Side-chain chemistry of a nanobody interface with a Paenibacillus sigma factor

The site on this Paenibacillus sigma factor poses a mixed chemical problem. Its largely helical surface sets nonpolar side chains beside amides and charged groups, so a binder must cover the former without depriving the latter of water or hydrogen-bonding partners. All structures and outcomes described here come from a structural model and remain plausible but untested predictions.

The target sequence is: MITTNVSSFNPDTLNHIFNFILRGVNEEDREDVKQDSIVQILTAIHKGNIKKDISTFSHTVIKRSVVDYYT

The starting nanobody, numbered sequentially along its chain like the target, is: QVQLVESGGGLVQAGDSLRLSCAASGRTSSIRLMAWFRQAPGKEREFVAAILTSPDLTYYADSVRGRFTISKDNAKNTVNLRMNSLKSEDTAIYYCAAGRDLYAIFYNRAENYDYWGQGTQVTVSS

Structure prediction before any mutation:
Amino acid sequence: MITTNVSSFNPDTLNHIFNFILRGVNEEDREDVKQDSIVQILTAIHKGNIKKDISTFSHTVIKRSVVDYYT
Amino acid sequence: QVQLVESGGGLVQAGDSLRLSCAASGRTSSIRLMAWFRQAPGKEREFVAAILTSPDLTYYADSVRGRFTISKDNAKNTVNLRMNSLKSEDTAIYYCAAGRDLYAIFYNRAENYDYWGQGTQVTVSS
Repeated sequence: MITTNVSSFNPDTLNHIFNFILRGVNEEDREDVKQDSIVQILTAIHKGNIKKDISTFSHTVIKRSVVDYYT
Repeated sequence: QVQLVESGGGLVQAGDSLRLSCAASGRTSSIRLMAWFRQAPGKEREFVAAILTSPDLTYYADSVRGRFTISKDNAKNTVNLRMNSLKSEDTAIYYCAAGRDLYAIFYNRAENYDYWGQGTQVTVSS
């Protein structure tokens, strides 16, 4: 069972994921997409809804946030 | 260009409660979270608690969890810290901080916050 509090997230790993995925996002939108993604990650931590490893979960959320931002 | 002003500090005895307030003014629309840090003599500023502007999520250092409560009043741009069951180790200067980047919550470090108040002294005598 994966620990679901904020201290379980390695900030450097999360930053790497952001840098990778956001390269495909228009530069003017990157900050907003990043902040939207962080809200979703923090909300999931609060609700205890993280059932996968942290890296897989973070990739999924950030990719979803990109899609959501443009729809 | 955000100004933060803390109030409510003072001298209390162990076991007492105290309420700190932080009023934000200026260009506050870019603020995504507010936090309290504290600094005891000879130590670095340490994270105490944070609250997001939206949604209403709160975070606490382990040393204060269950004793301190952070809350906000969006109408007044004010963040409060209610401190119960105070101990001598809670003695410190308490600083209000505000951040534009929610990433700050993952580090719990002062360098990730953009705006700072002047601090208010809390002294807990045994």

The nanobody's CDR3 supplies most of the interface. Binder F106 lies among target V6, F9, P11, L14, I38 and L42, with Y103 nearby, while binder D101 forms a salt bridge with target K34. CDR2 reaches target V6, V39, L42 and H46. Every substitution below is in the binder, and the starting design serves as the first running best.

Adding L57K and L102I should make predicted binding far weaker. L57, in CDR2, originally rests against target L42 and H46, while L102, in CDR3, touches target I38 and hydrogen-bonds through its backbone to Q35. The candidate has no reliable pose, so neither the new charge nor the altered branching can be singled out.

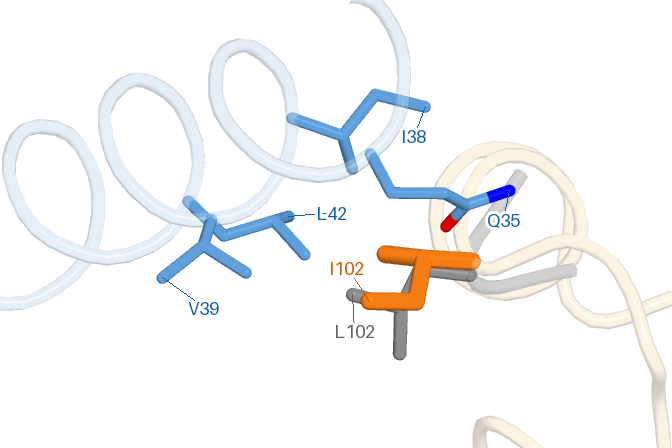
L102I near target Q35, I38, V39 and L42, with the old side chain gray, the new one orange and target residues blue. Only one of the repeated predictions is pictured each time, with dashes for its possible hydrogen bonds; the text follows the consensus of the predictions, so the two can differ.

Bearing L102F and F106I, the binder is predicted to bind much less strongly. The pair enlarges the residue beside target I38 and removes the ring from the nonpolar cluster around target L14. The model cannot place this candidate confidently, leaving its contacts unknown.

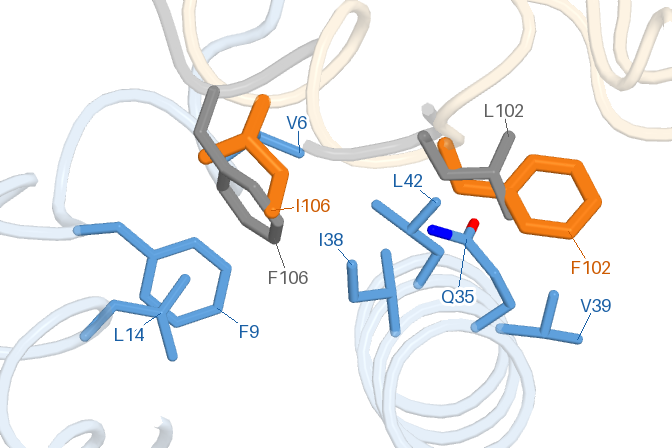
L102F and F106I among target V6, F9, L14, Q35, I38, V39 and L42.

The L57N, F106W variant is expected to bind far worse. An amide replaces the leucine beside target L42, and a larger indole replaces the phenyl ring. Crowding at binder position 106 is conceivable, but no dependable pose is available to show it.

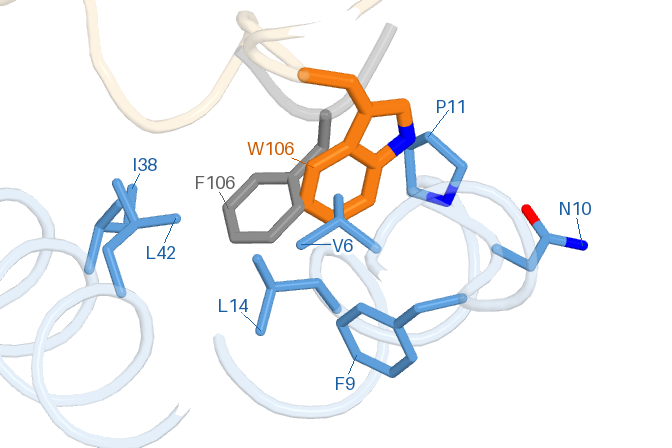
F106W with target F9, P11, L14, I38 and L42.

With Y59P and Y103R, the binder ranks as a much weaker prospect in the model. Y59, in CDR2, had touched target V6. Y103 had covered target P11, L14, N15, F18, K34 and I38, hydrogen-bonding to the backbone of P11 and N15. The pose is again uncertain; proline may distort the binder's strand, and arginine may suit neither nonpolar neighbours nor target K34.

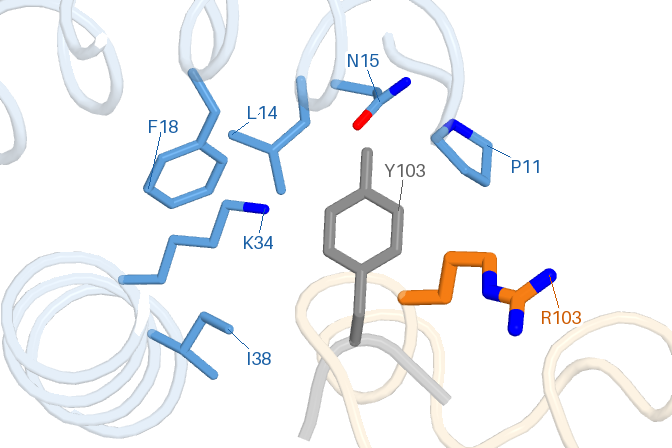
Y103R with target P11, L14, N15, F18, K34 and I38.

Introducing F106I and Y107F should weaken the modelled binding. I106 retains only target L14 and I38 from the phenylalanine's partners. The pose shifts, and binder F107 spreads from target P11 onto T3, F9, N10 and L14. These contacts, and a new salt bridge from binder R32 to target E31, apparently fail to compensate.

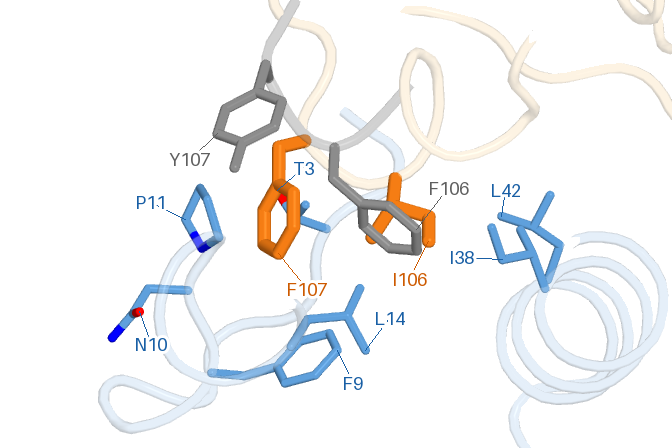
F106I and Y107F with target T3, F9, N10, P11, L14 and I38.

Carrying R32Y and I105W, the binder is expected to bind far less strongly. R32, in CDR1, had lain against target Q35, and I105, in CDR3, against target L42. Both receive bulky rings, but the binding arrangement is too uncertain to explain the loss.

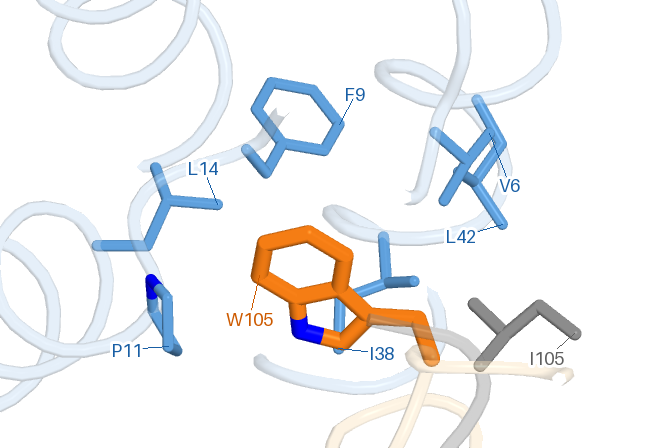
I105W with target V6, F9, L14, I38 and L42.

The L57S, R100N variant is predicted to bind worse. Serine keeps neither of the leucine's contacts with target L42 and H46, and binder F106 loses target P11. Position 100, in CDR3, only grazes the target with either side chain, which makes the shortening at position 57 the likelier cause.

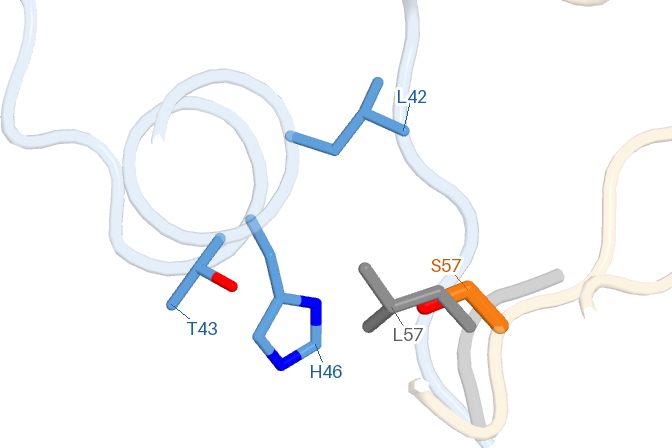
L57S beside target L42, T43 and H46.

Y103F with Y107N gives a stronger predicted binder than the running best. Lacking the hydroxyl, F103 forfeits the hydrogen bonds and the contact with target F18, but still covers P11, L14, N15, K34 and I38. Binder N107 keeps target P11, which F106 loses, and binder I105 now meets target V6. The ring may matter more than its hydroxyl, although the substitutions share the credit. Both are carried forward in the new running best.

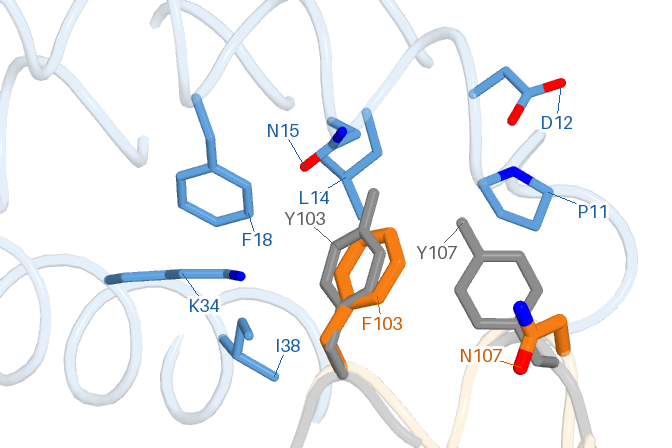
Y103F and Y107N with target P11, L14, N15, K34 and I38.

Adding L57N and Y59I should leave predicted binding about the same. N57 stays against target L42 and H46 and gains a hydrogen bond to the histidine, while I59 preserves the contact with target V6. Elsewhere, binder L52 and F103 gain contacts, but F106 loses target V6 and L42. A polar residue thus seems tolerable at position 57 if it maintains contact. Neither substitution is retained.

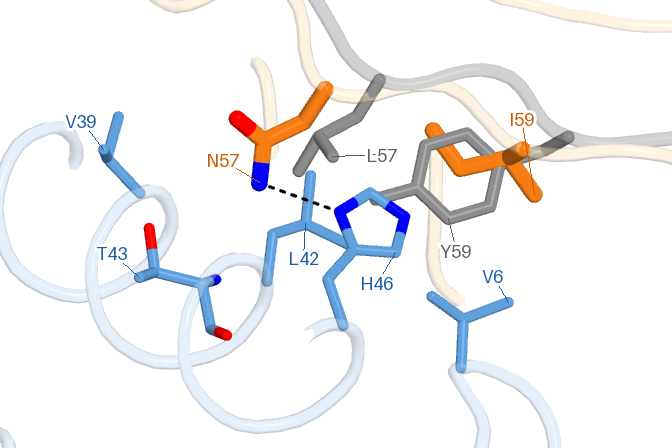
L57N and Y59I with target V6, L42 and H46.

Bearing R32V and L57D, the binder is predicted to bind less strongly. In the running best, binder R32 forms a salt bridge with target D32 and touches Q35; valine does neither. Binder D57 loses target L42 and only brushes H46, perhaps because a carboxylate is costly to shield from water. Either loss could account for the result.

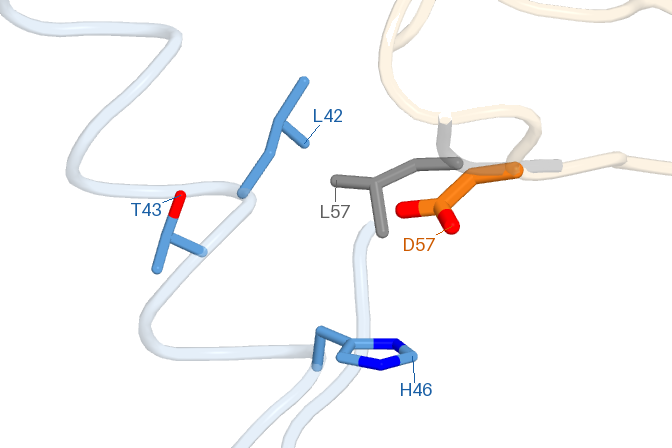
L57D beside target L42, T43 and H46.

The I105M, F106Y variant is computed to bind far worse. Binder M105 exchanges target V6 for F9 and L42. Binder Y106 lies against target F9, N10 and P11, abandoning V6, L14, I38, I41 and L42. Its hydroxyl may be unwelcome in that nonpolar recess, though the methionine could also contribute.

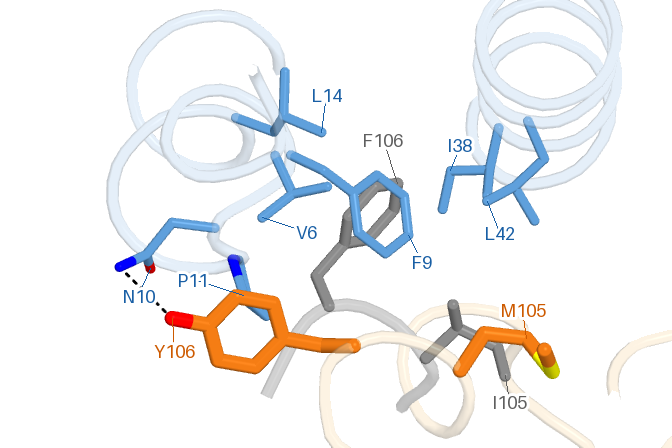
I105M and F106Y with target F9, N10, P11, L14, I38 and L42.

With R32K and F103Y, the binder is modelled as weaker than the running best. Binder K32 keeps target Q35 but, despite its charge, loses the salt bridge to D32. Binder Y103 hydrogen-bonds to target N15 and the P11 backbone while giving up K34 and I38. This agrees with a preference for phenylalanine, without isolating it.

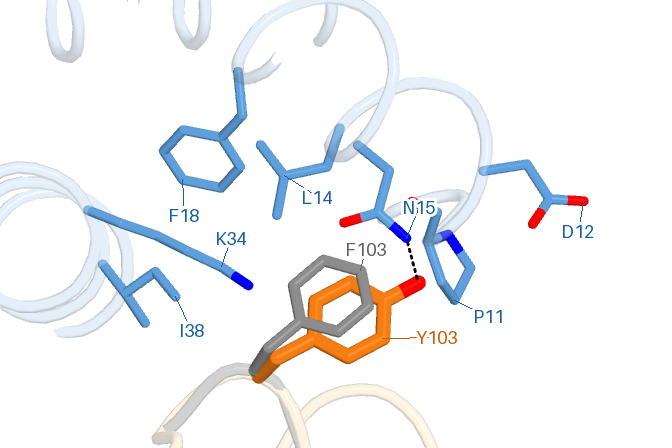
F103Y with target P11, L14, N15, K34 and I38.

Introducing P55F and F106G is expected to weaken binding greatly. Position 55, in CDR2, touches target V39 before and after. Glycine at 106 only skims target V6, F9 and P11, so the vacated space, together with greater loop flexibility, is the likelier explanation.

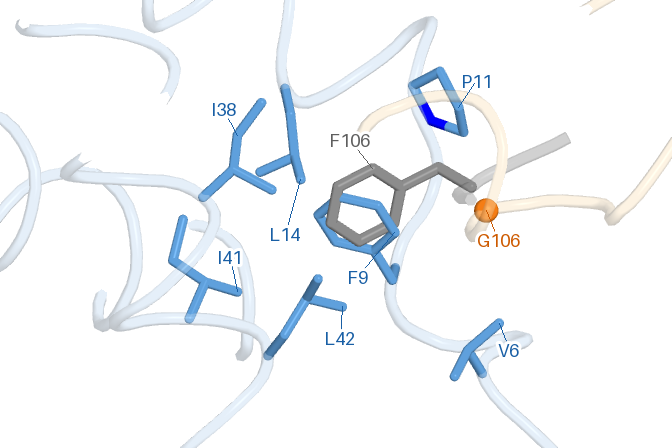
F106G with target V6, F9, P11, L14, I38, I41 and L42.

Carrying L52N and F106I, the binder is expected to bind much less strongly. Position 52, in CDR2, loses a marginal contact with target L42. I106 reaches only target F9 and L14, and binder I105 leaves target V6. Isoleucine is nonpolar, but seemingly lacks the ring's reach.

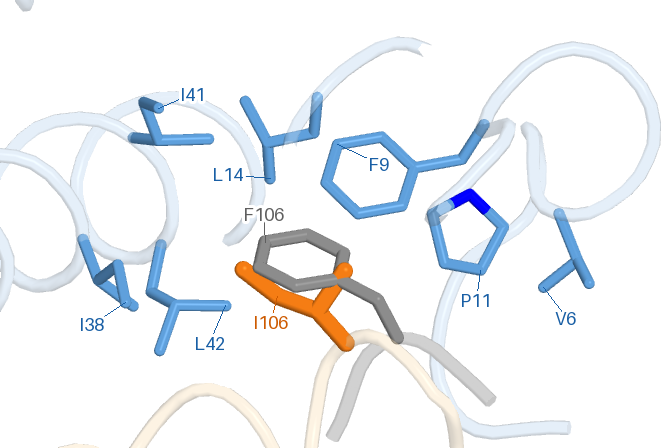
F106I with target V6, F9, L14, I38, I41 and L42.

The L102I, F103V variant is predicted to bind far worse. Binder I102 preserves both the backbone hydrogen bond to target Q35 and the contact with I38. V103, by contrast, scarcely reaches target I38 and leaves P11, L14, N15 and K34, pointing to the missing ring as the main cost.

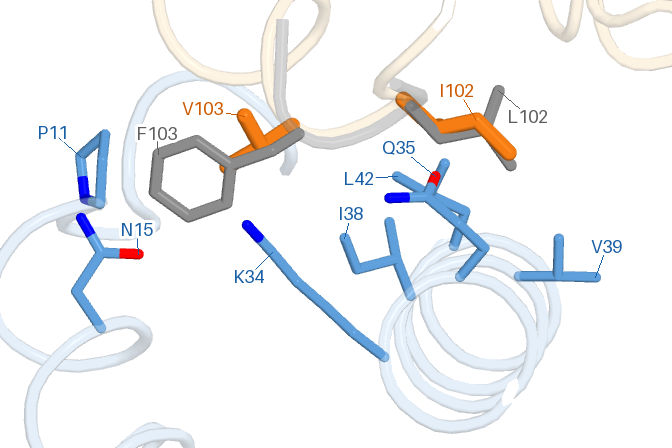
L102I and F103V with target P11, N15, K34, Q35 and I38.

S54D with L102Y gives a predicted binder comparable to the running best. Position 54, in CDR2, remains at the fringe of target V39. Binder Y102 keeps the backbone hydrogen bond and extends its packing from target I38 to Q35 and V39. The added contact brings no evident net benefit, and the pair is set aside.

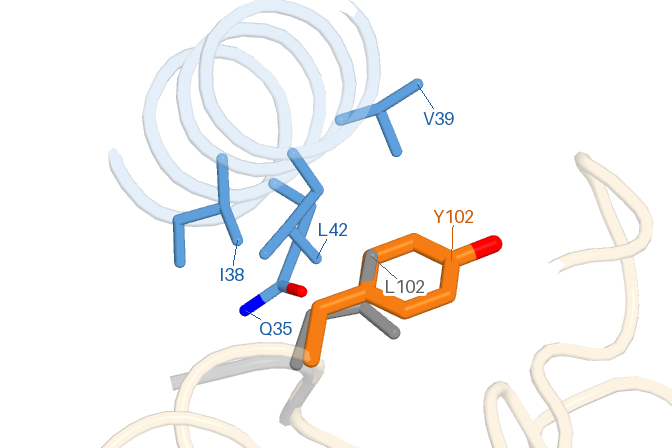
L102Y with target Q35, I38 and V39.

Adding L57F and R100Y should make the modelled binding tighter. Binder F57 retains target L42 and H46 and adds T43, although binder P55 loses target V39. Y100, like the arginine, only grazes target E31 and Q35. Broader coverage of the helix by F57 is a plausible explanation, but its effect is not separated from that of Y100. Both substitutions enter the running best.

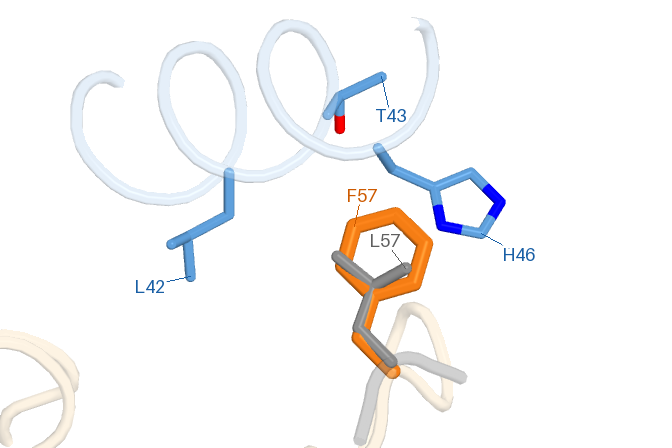
L57F against target L42, T43 and H46.

The best design overall therefore carries L57F, R100Y, Y103F and Y107N. It has a confidently modelled interface and is predicted to bind far better than the starting nanobody.

Its sequence is: QVQLVESGGGLVQAGDSLRLSCAASGRTSSIRLMAWFRQAPGKEREFVAAILTSPDFTYYADSVRGRFTISKDNAKNTVNLRMNSLKSEDTAIYYCAAGYDLFAIFNNRAENYDYWGQGTQVTVSS

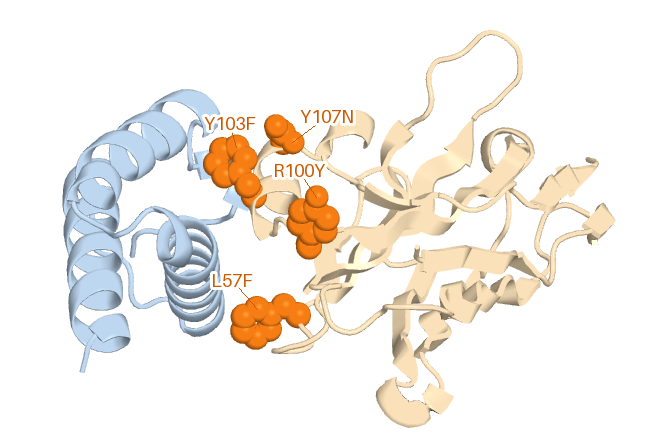
The final complex, with the target pale blue, the binder pale orange and the side chains that differ from the start as orange spheres.

The predictions favor a binder that presents phenyl rings to this target's nonpolar surface, with the caveat that every substitution was tested in a pair. Binder F106 sits among target V6, F9, L14, I38, I41 and L42, and every candidate replacing it, whether with a smaller, larger or more polar residue, fares worse. Binder position 103 appears to need a ring, preferably phenylalanine, across target P11, L14, N15, K34 and I38. Position 57 favors a side chain that stays against target L42 and H46, with phenylalanine in the best design and asparagine tolerated in one pairing.

Around this core, the favored design keeps binder R32 paired with target D32, binder D101 paired with target K34, and the backbone of position 102 bonded to target Q35. The models argue against shrinking either CDR3 phenylalanine, adding hydroxyls to them, placing serine or a charge at position 57, or replacing R32. Extra hydrogen bonds and peripheral contacts do not appear to repay the loss of central nonpolar packing.